The target was a bacterial phosphohistidine phosphatase.

Target sequence: MKYIYFIRHAKAQKENYDQDLQRELSSSGKDDLKTMIYRIKDLEFKAQSIISSPARRCIKTAQKLCKSFSLKEKDIKIEKSFYDGNLEDVLNFIKELKESRVVLIMHNPLLQELCEYLAHIDLENFPTSAILCMQFDIKEFKDIKEHSGEIVFFDYPKSQENN

Starting minibinder sequence: MEELLRRVRELGVEVVYVNPDEHLVLVRFRAEDEKGREYNKEVVLFSEEKVREFIERLERGEIVVTGPPPDFRR

Modelled complex:
Amino acid sequence: MKYIYFIRHAKAQKENYDQDLQRELSSSGKDDLKTMIYRIKDLEFKAQSIISSPARRCIKTAQKLCKSFSLKEKDIKIEKSFYDGNLEDVLNFIKELKESRVVLIMHNPLLQELCEYLAHIDLENFPTSAILCMQFDIKEFKDIKEHSGEIVFFDYPKSQENN
Amino acid sequence: MEELLRRVRELGVEVVYVNPDEHLVLVRFRAEDEKGREYNKEVVLFSEEKVREFIERLERGEIVVTGPPPDFRR
């Protein structure tokens, strides 16, 4: 059994005039991550690797959550295709994963597209700081296919925006 | 919300996960693809209003649950 924890980065500041990659987490985004740490503590999450987009908002999200997955900040790996790739690029990356339990920190709309490709799920939205745990009845990630996943849970901080 | 979730289960849909403060519900049900193959379909319902809308669609036959409820498979 293989597991992926799909996470959308926490809410970021919009007033950063530098490059998009450098946008920091907002104060509400940090509060949302505190909520999610509490939520996943009760579910006893563990993982063997954590991979983030190079965007600072994703890296900061990974840094806040890594301990909850029994990982350290030094374990965070960066995957550029999470930021500037397409669905095929990310699927090719996933097929190369060797560990059985993996955390991916990503952006919409690609994150939602990926989850809907991998499972028979209807998502109206994938809010910031949301966590979707998907399980796969496969021996190796190279065997991952369209609709081969099943959702274990999906949760997010209360009061996400939305429509 | 308890009444709504009871109705969901009565209509043959599994309640997989409920957020602790009950604002989000993950459901699963048996469905059929265009080739007649059965699969488990999952839907995330983001509010009590969305749960009510989902129930209405099931009752009107707009969403068809096929095969045994997921609970009978387990």

All structures and binding outcomes described here were predicted computationally, not measured.

## Variant 1: R28Y and N40K

For this binder, R28Y with N40K was predicted to hinder binding. Binder Arg28 had formed a salt bridge with target Glu150 and a hydrogen bond to the backbone of target Ile151, while binder Asn40 only grazed the surface. The variant could not be placed reliably, so loss of the salt bridge was only a possible cause. The starting design remained the template, the best design so far.

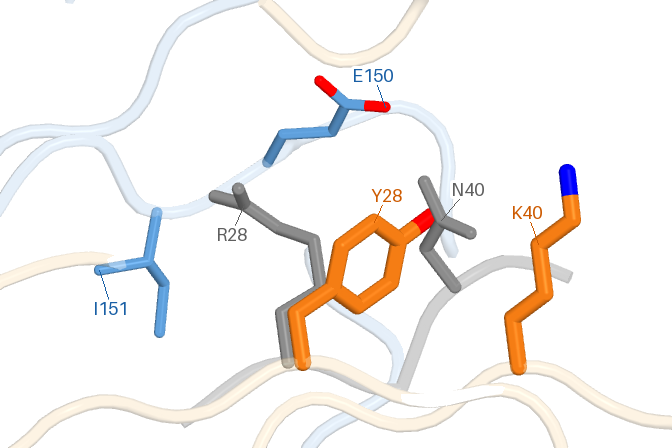
R28Y and N40K are shown with old side chains in gray, new ones in orange, and target Glu150 and Ile151 in blue. Dashes in these pictures mark polar contacts in a single prediction; a bond that most other predictions lack is treated as absent in the text.

## Variant 2: E42S

For the E42S variant, the predicted affinity improved greatly. Glu42, in the binder's third strand, had held its negative charge close to target Glu150. Serine kept the backbone hydrogen bonds with target His120 and Asp122 and the packing against target Ile121 and Ile151, and binder Asn40 gained a hydrogen bond to target Glu150. Relief of charge repulsion, perhaps aided by the smaller side chain, probably explained the gain. This variant became the template.

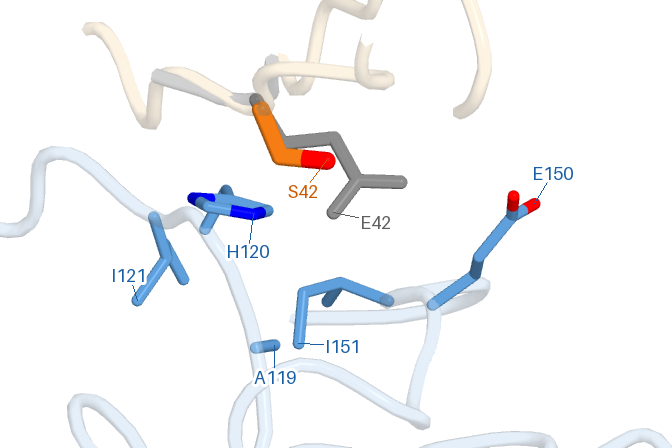
E42S is shown with target His120, Ile121, Glu150 and Ile151.

## Variant 3: S42N and F46M

Modelled binding of the variant carrying S42N and F46M was weaker than that of the template. Binder Asn42 preserved the backbone pairing. In a binder loop, however, Phe46 had lain against target Leu123, Glu124, Asn125, Pro127, Phe154 and Tyr156, of which methionine reached only Asn125, Phe154 and Tyr156. Losing the broad aromatic ring may have been costly, as may the added bulk at position 42. Neither substitution was kept.

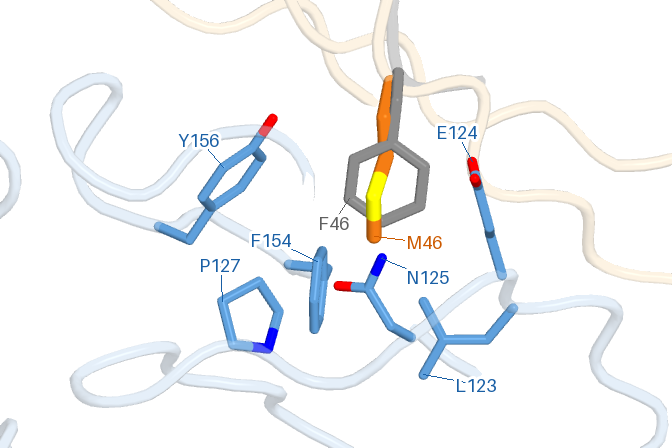
F46M is shown with target Leu123, Glu124, Asn125, Pro127, Phe154 and Tyr156.

## Variant 4: P20L and L26Y

Given P20L and L26Y, the binder was expected to bind far worse. Its loop residue Pro20 had touched target Arg39, and its second-strand Leu26 had rested on target Ile151 and Phe153. No dependable complex emerged. Tyrosine may have been too large or polar for that hydrophobic patch, or removing proline may have loosened the loop. The template was unchanged.

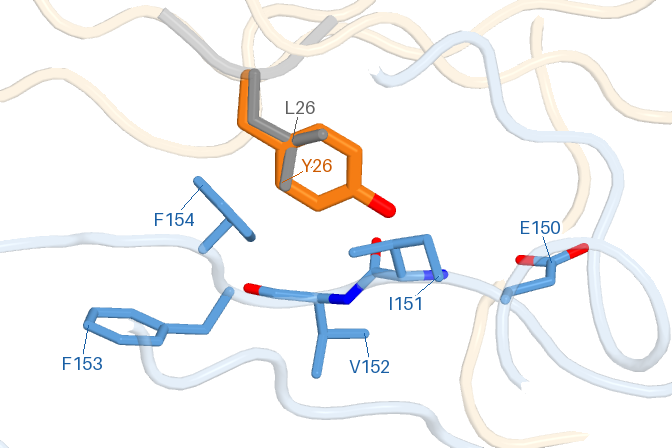
L26Y is overlaid on the template's pose beside target Ile151, Val152 and Phe153.

## Variant 5: N19Y and S42W

Together, N19Y and S42W were predicted to hinder binding severely, and both were discarded. Binder Asn19 had hydrogen-bonded to target Asp155 from a loop, while binder Ser42 sat against target Ile121 and Ile151. The variant's binding mode was uncertain. Tryptophan plausibly crowded the site where the two backbones paired, although its effect could not be separated from that of N19Y.

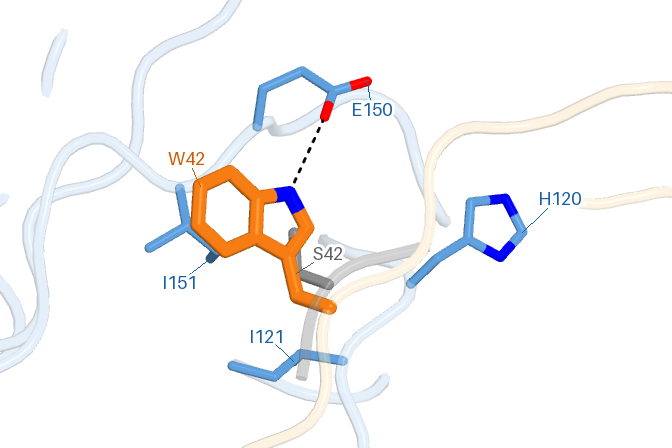
S42W is shown with target His120, Ile121, Glu150 and Ile151.

## Variant 6: Y39H and K41L

With Y39H and K41L, the computed affinity declined sharply. Both positions, in the binder's third strand, still contacted target His120, and the new histidine added a hydrogen bond to it. Binder Ser42 lost contact with target Ile121. These modest changes did not explain so large a decline. The template was retained.

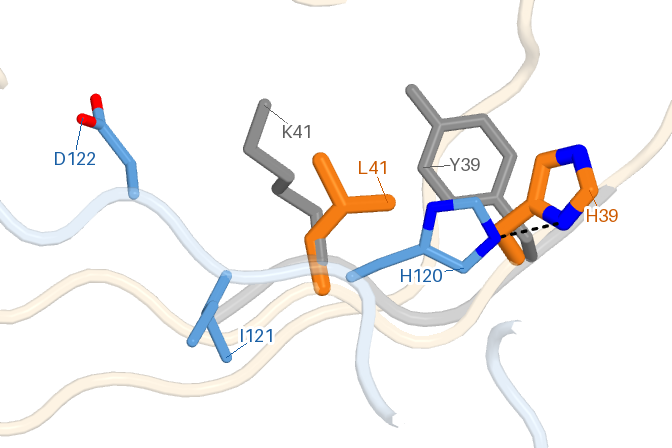
Y39H and K41L are shown with target His120, Ile121 and Asp122.

## Variant 7: L24K and L26K

Predicted binding with L24K and L26K was far weaker than that of the template. Binder Leu24 had covered target Phe154 and Tyr156, and binder Leu26 had covered target Ile151 and Phe153. No convincing placement was obtained, consistent with the cost of burying charged lysines against a largely nonpolar surface. Neither was carried forward.

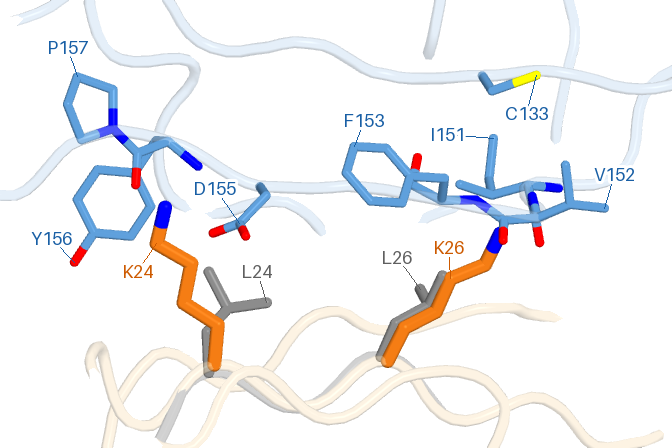
L24K and L26K are overlaid on the template's pose near target Ile151, Phe153 and Tyr156.

## Variant 8: N19S and S42T

With N19S and S42T, the binder was expected to bind worse, and the template stood. Binder Ser19 lost the asparagine's hydrogen bond to target Asp155, although binder His23 gained bonds to that residue and to the backbone of target Tyr156. Binder Tyr17 lost contact with target Phe154. Binder Thr42 made the same contacts as serine, leaving the cause unclear.

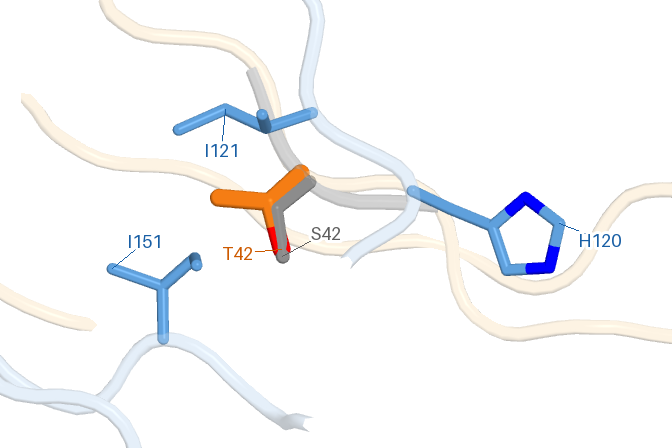
S42T is shown with target His120, Ile121 and Ile151.

## Variant 9: N19S and L24V

For this binder, N19S with L24V was predicted to help binding. Binder Val24 retained contact with target Phe154 and Tyr156 and added Asp155. Binder Ser19 again made little contact, while nearby His23 gained hydrogen bonds to target Arg39, Asp155 and the Tyr156 backbone. The shorter side chains may have let the loop settle against the target. Because variant 8 shared N19S, the contrast suggested that L24V helped, S42T hurt, or both. N19S and L24V entered the template.

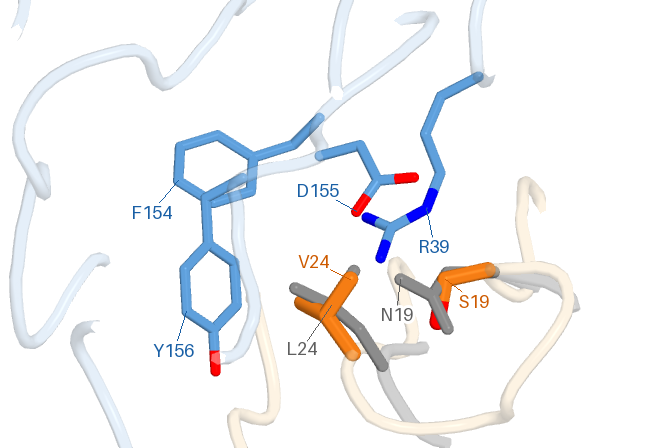
N19S and L24V are shown with target Arg39, Phe154, Asp155 and Tyr156.

## Variant 10: P20D

For the P20D variant, the predicted affinity held roughly steady. Binder Pro20 had only brushed target Arg39 and Asp155, and aspartate made no lasting contact. Binder His23 lost its hydrogen bond to target Arg39, suggesting that neither this bond nor the proline contributed much. The substitution was not adopted.

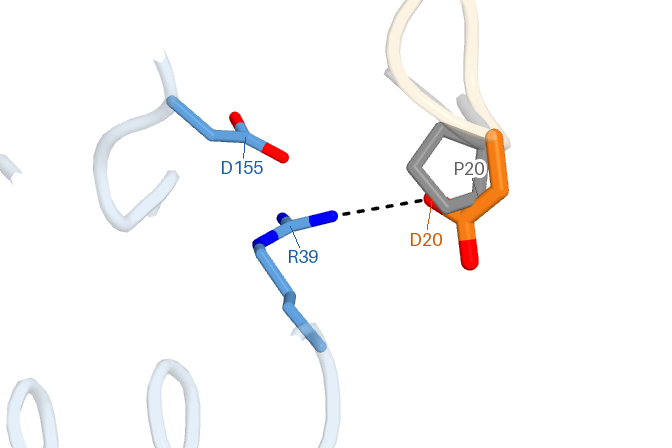
P20D is shown with target Arg39 and Asp155.

## Variant 11: L58I and D71P

Modelled binding with L58I and D71P was stronger than that of the template. Neither binder position, 58 in the second helix or 71 in a loop, contacted the target consistently before or after. Binder Phe72, however, gained packing against target Ile151 and Val152, while binder Asp21 lost its salt bridge to target Arg39. The benefit was presumably indirect, perhaps through proline stiffening the loop, but neither substitution was tested alone. Both were carried forward.

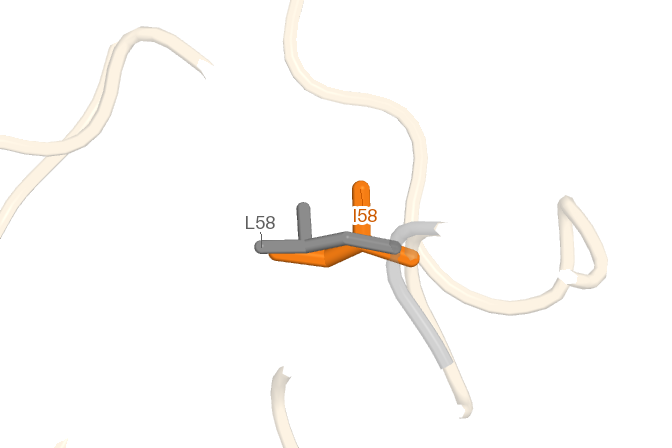
L58I is shown with no target residue close enough to be drawn.

## Variant 12: R28Y and V43Y

Given R28Y and V43Y, the binder was expected to bind worse. Binder Tyr28 replaced the salt bridge to target Glu150 with a hydrogen bond and packing, and binder Asn40 lost its hold on the same glutamate. Binder Tyr43 touched target Asp122, as valine had. Like variant 1, this suggested, without isolating it, a role for positive charge at position 28. The template was unchanged.

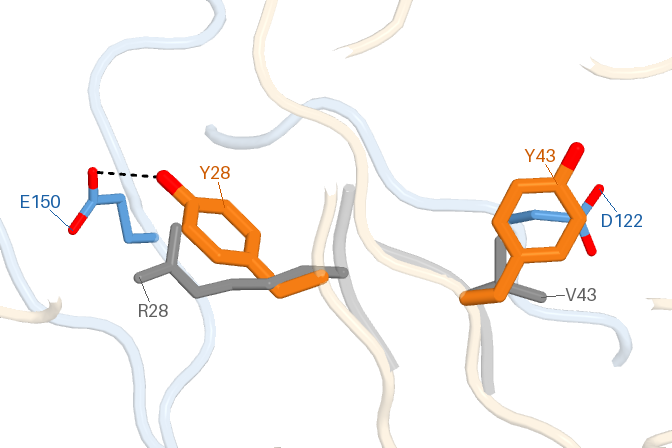
R28Y and V43Y are shown with target Asp122 and Glu150.

## Variant 13: V44K and K50R

The combination of V44K and K50R was predicted to hinder binding greatly. Binder Val44 had paired its backbone with target Asp122 and nestled against target Leu123 and Phe154, while binder Lys50, in the second helix, formed a salt bridge with target Glu124. The complex could not be modelled with confidence. Since arginine preserved the charge at position 50, lysine in the hydrophobic site was the likelier cause. Both were dropped.

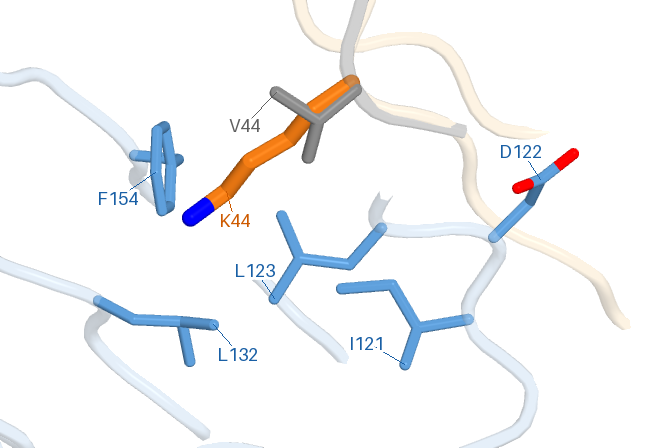
V44K is overlaid on the template's pose near target Asp122, Leu123 and Phe154.

## Variant 14: V24R and Y39L

With V24R and Y39L, the computed affinity fell steeply. Binder Arg24 gained a salt bridge to target Asp155, but lost contact with target Phe154 and approached the like-charged target Arg39. Binder His23 also lost its hydrogen bonds to target Asp155 and Tyr156. These costs may have outweighed the new bridge, although binder Leu39, still against target His120, could have contributed. Neither substitution was kept.

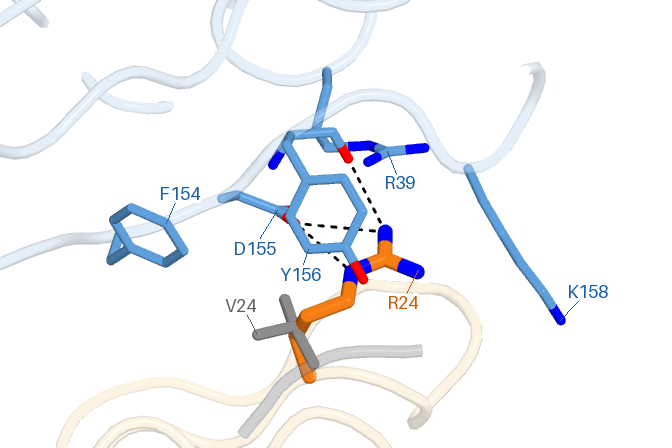
V24R is shown with target Arg39, Phe154, Asp155 and Tyr156.

## Variant 15: S19K and Y39S

Predicted binding with S19K and Y39S was much weaker than that of the template, which was retained. Binder Lys19 lay against target Asp155, while Tyr17, in the binder's first strand, lost its hydrogen bond and packing there. Binder Ser39 hydrogen-bonded to target His120 but offered no ring. Either the disturbance of Tyr17 or the loss of aromatic surface could have been responsible.

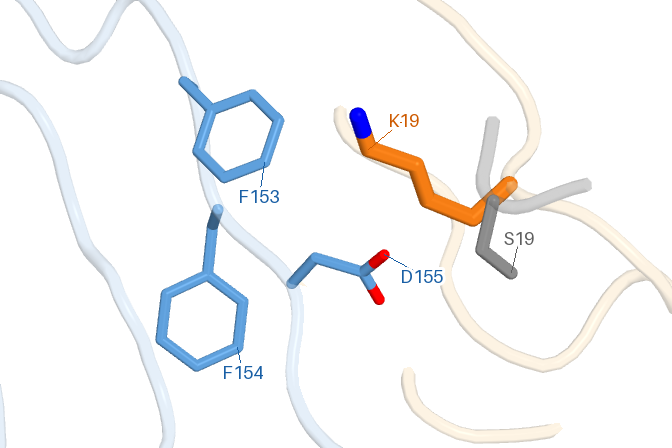
S19K is shown with target Phe153, Phe154 and Asp155.

## Variant 16: L26F and F72Y

Carrying L26F and F72Y, the binder was expected to bind worse. Binder Phe26 added contact with target Val152, and binder Tyr72 gained a hydrogen bond to the target Ile151 backbone but lost contact with target Glu150. Binder Val16, Tyr17 and Val24 lost packing against target Val152, Phe154 and Asp155, respectively, so the larger side chains may have displaced their neighbours. Both substitutions were discarded.

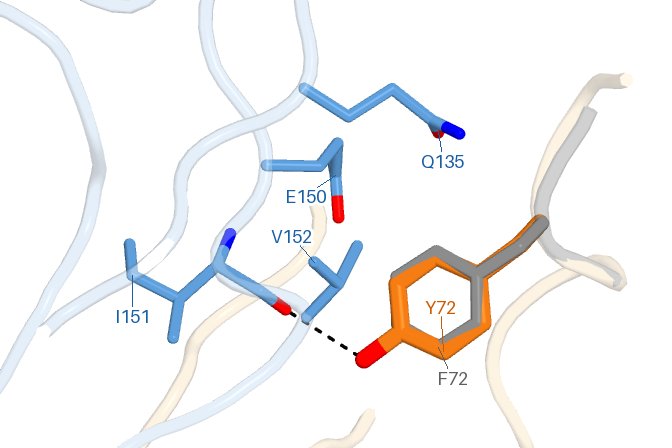
F72Y is shown with target Gln135, Glu150, Ile151 and Val152.

## Variant 17: V24E and S42D

For this binder, V24E with S42D was predicted to hinder binding severely. Binder Glu24 placed a negative charge beside target Asp155, and binder Tyr17 lost packing against target Phe154 and Asp155. Binder Asp42 kept the backbone pairing but restored an acid where glutamate had been disfavored. Charge repulsion was a plausible cause, and neither substitution was adopted.

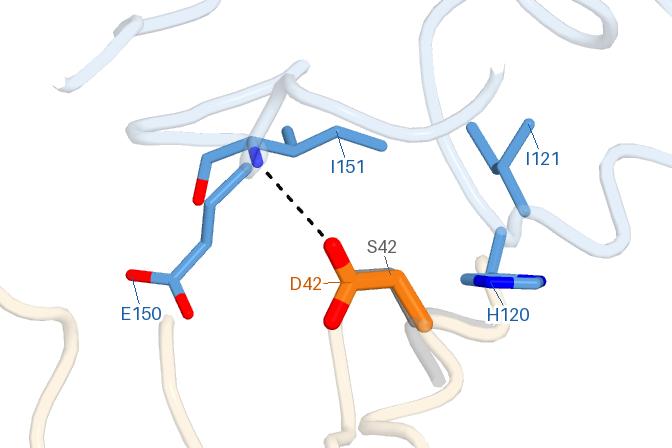
S42D is shown with target His120, Ile121, Glu150 and Ile151.

## Final design and target preferences

The best design was variant 11, which carried N19S, L24V, E42S, L58I and D71P and was predicted to bind far better than the starting design.

Final sequence: MEELLRRVRELGVEVVYVSPDEHVVLVRFRAEDEKGREYNKSVVLFSEEKVREFIERIERGEIVVTGPPPPFRR

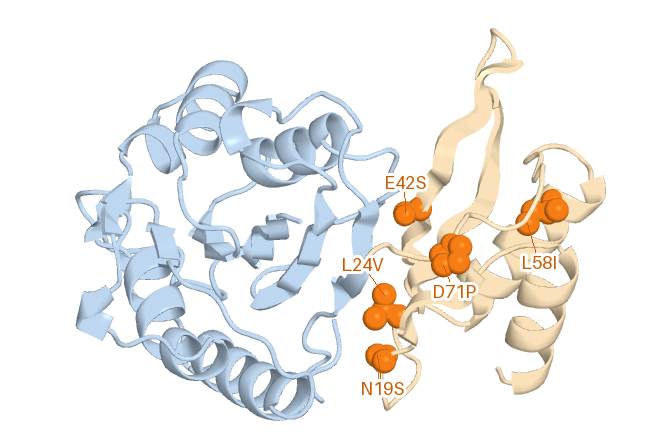
The final complex is shown with the target in pale blue, the binder in pale orange, and side chains that differ from the start as orange spheres.

The predictions favored a binder whose third strand paired with the backbone of target His120 and Asp122, with a small, uncharged serine at position 42. This was the only benefit isolated by a single substitution, so the other preferences were inferred from paired changes.

Against the target stretch from Ile151 to Tyr156, the models favored nonpolar binder side chains: valine at 24 and 44, leucine at 26, and phenylalanine at 46 and 72, the last perhaps positioned by Pro71. Around them, binder Arg28 and Lys50 formed salt bridges with target Glu150 and Glu124, respectively, and binder Tyr17 and His23 hydrogen-bonded to target Asp155. Binder Tyr39, against target His120, appeared worth preserving, since every variant replacing it was predicted to bind far worse.

The predictions disfavored charge at binder positions 24, 26 and 44, acidic or larger residues at 42, bulky residues at 19 and 26, and loss of the arginine at 28.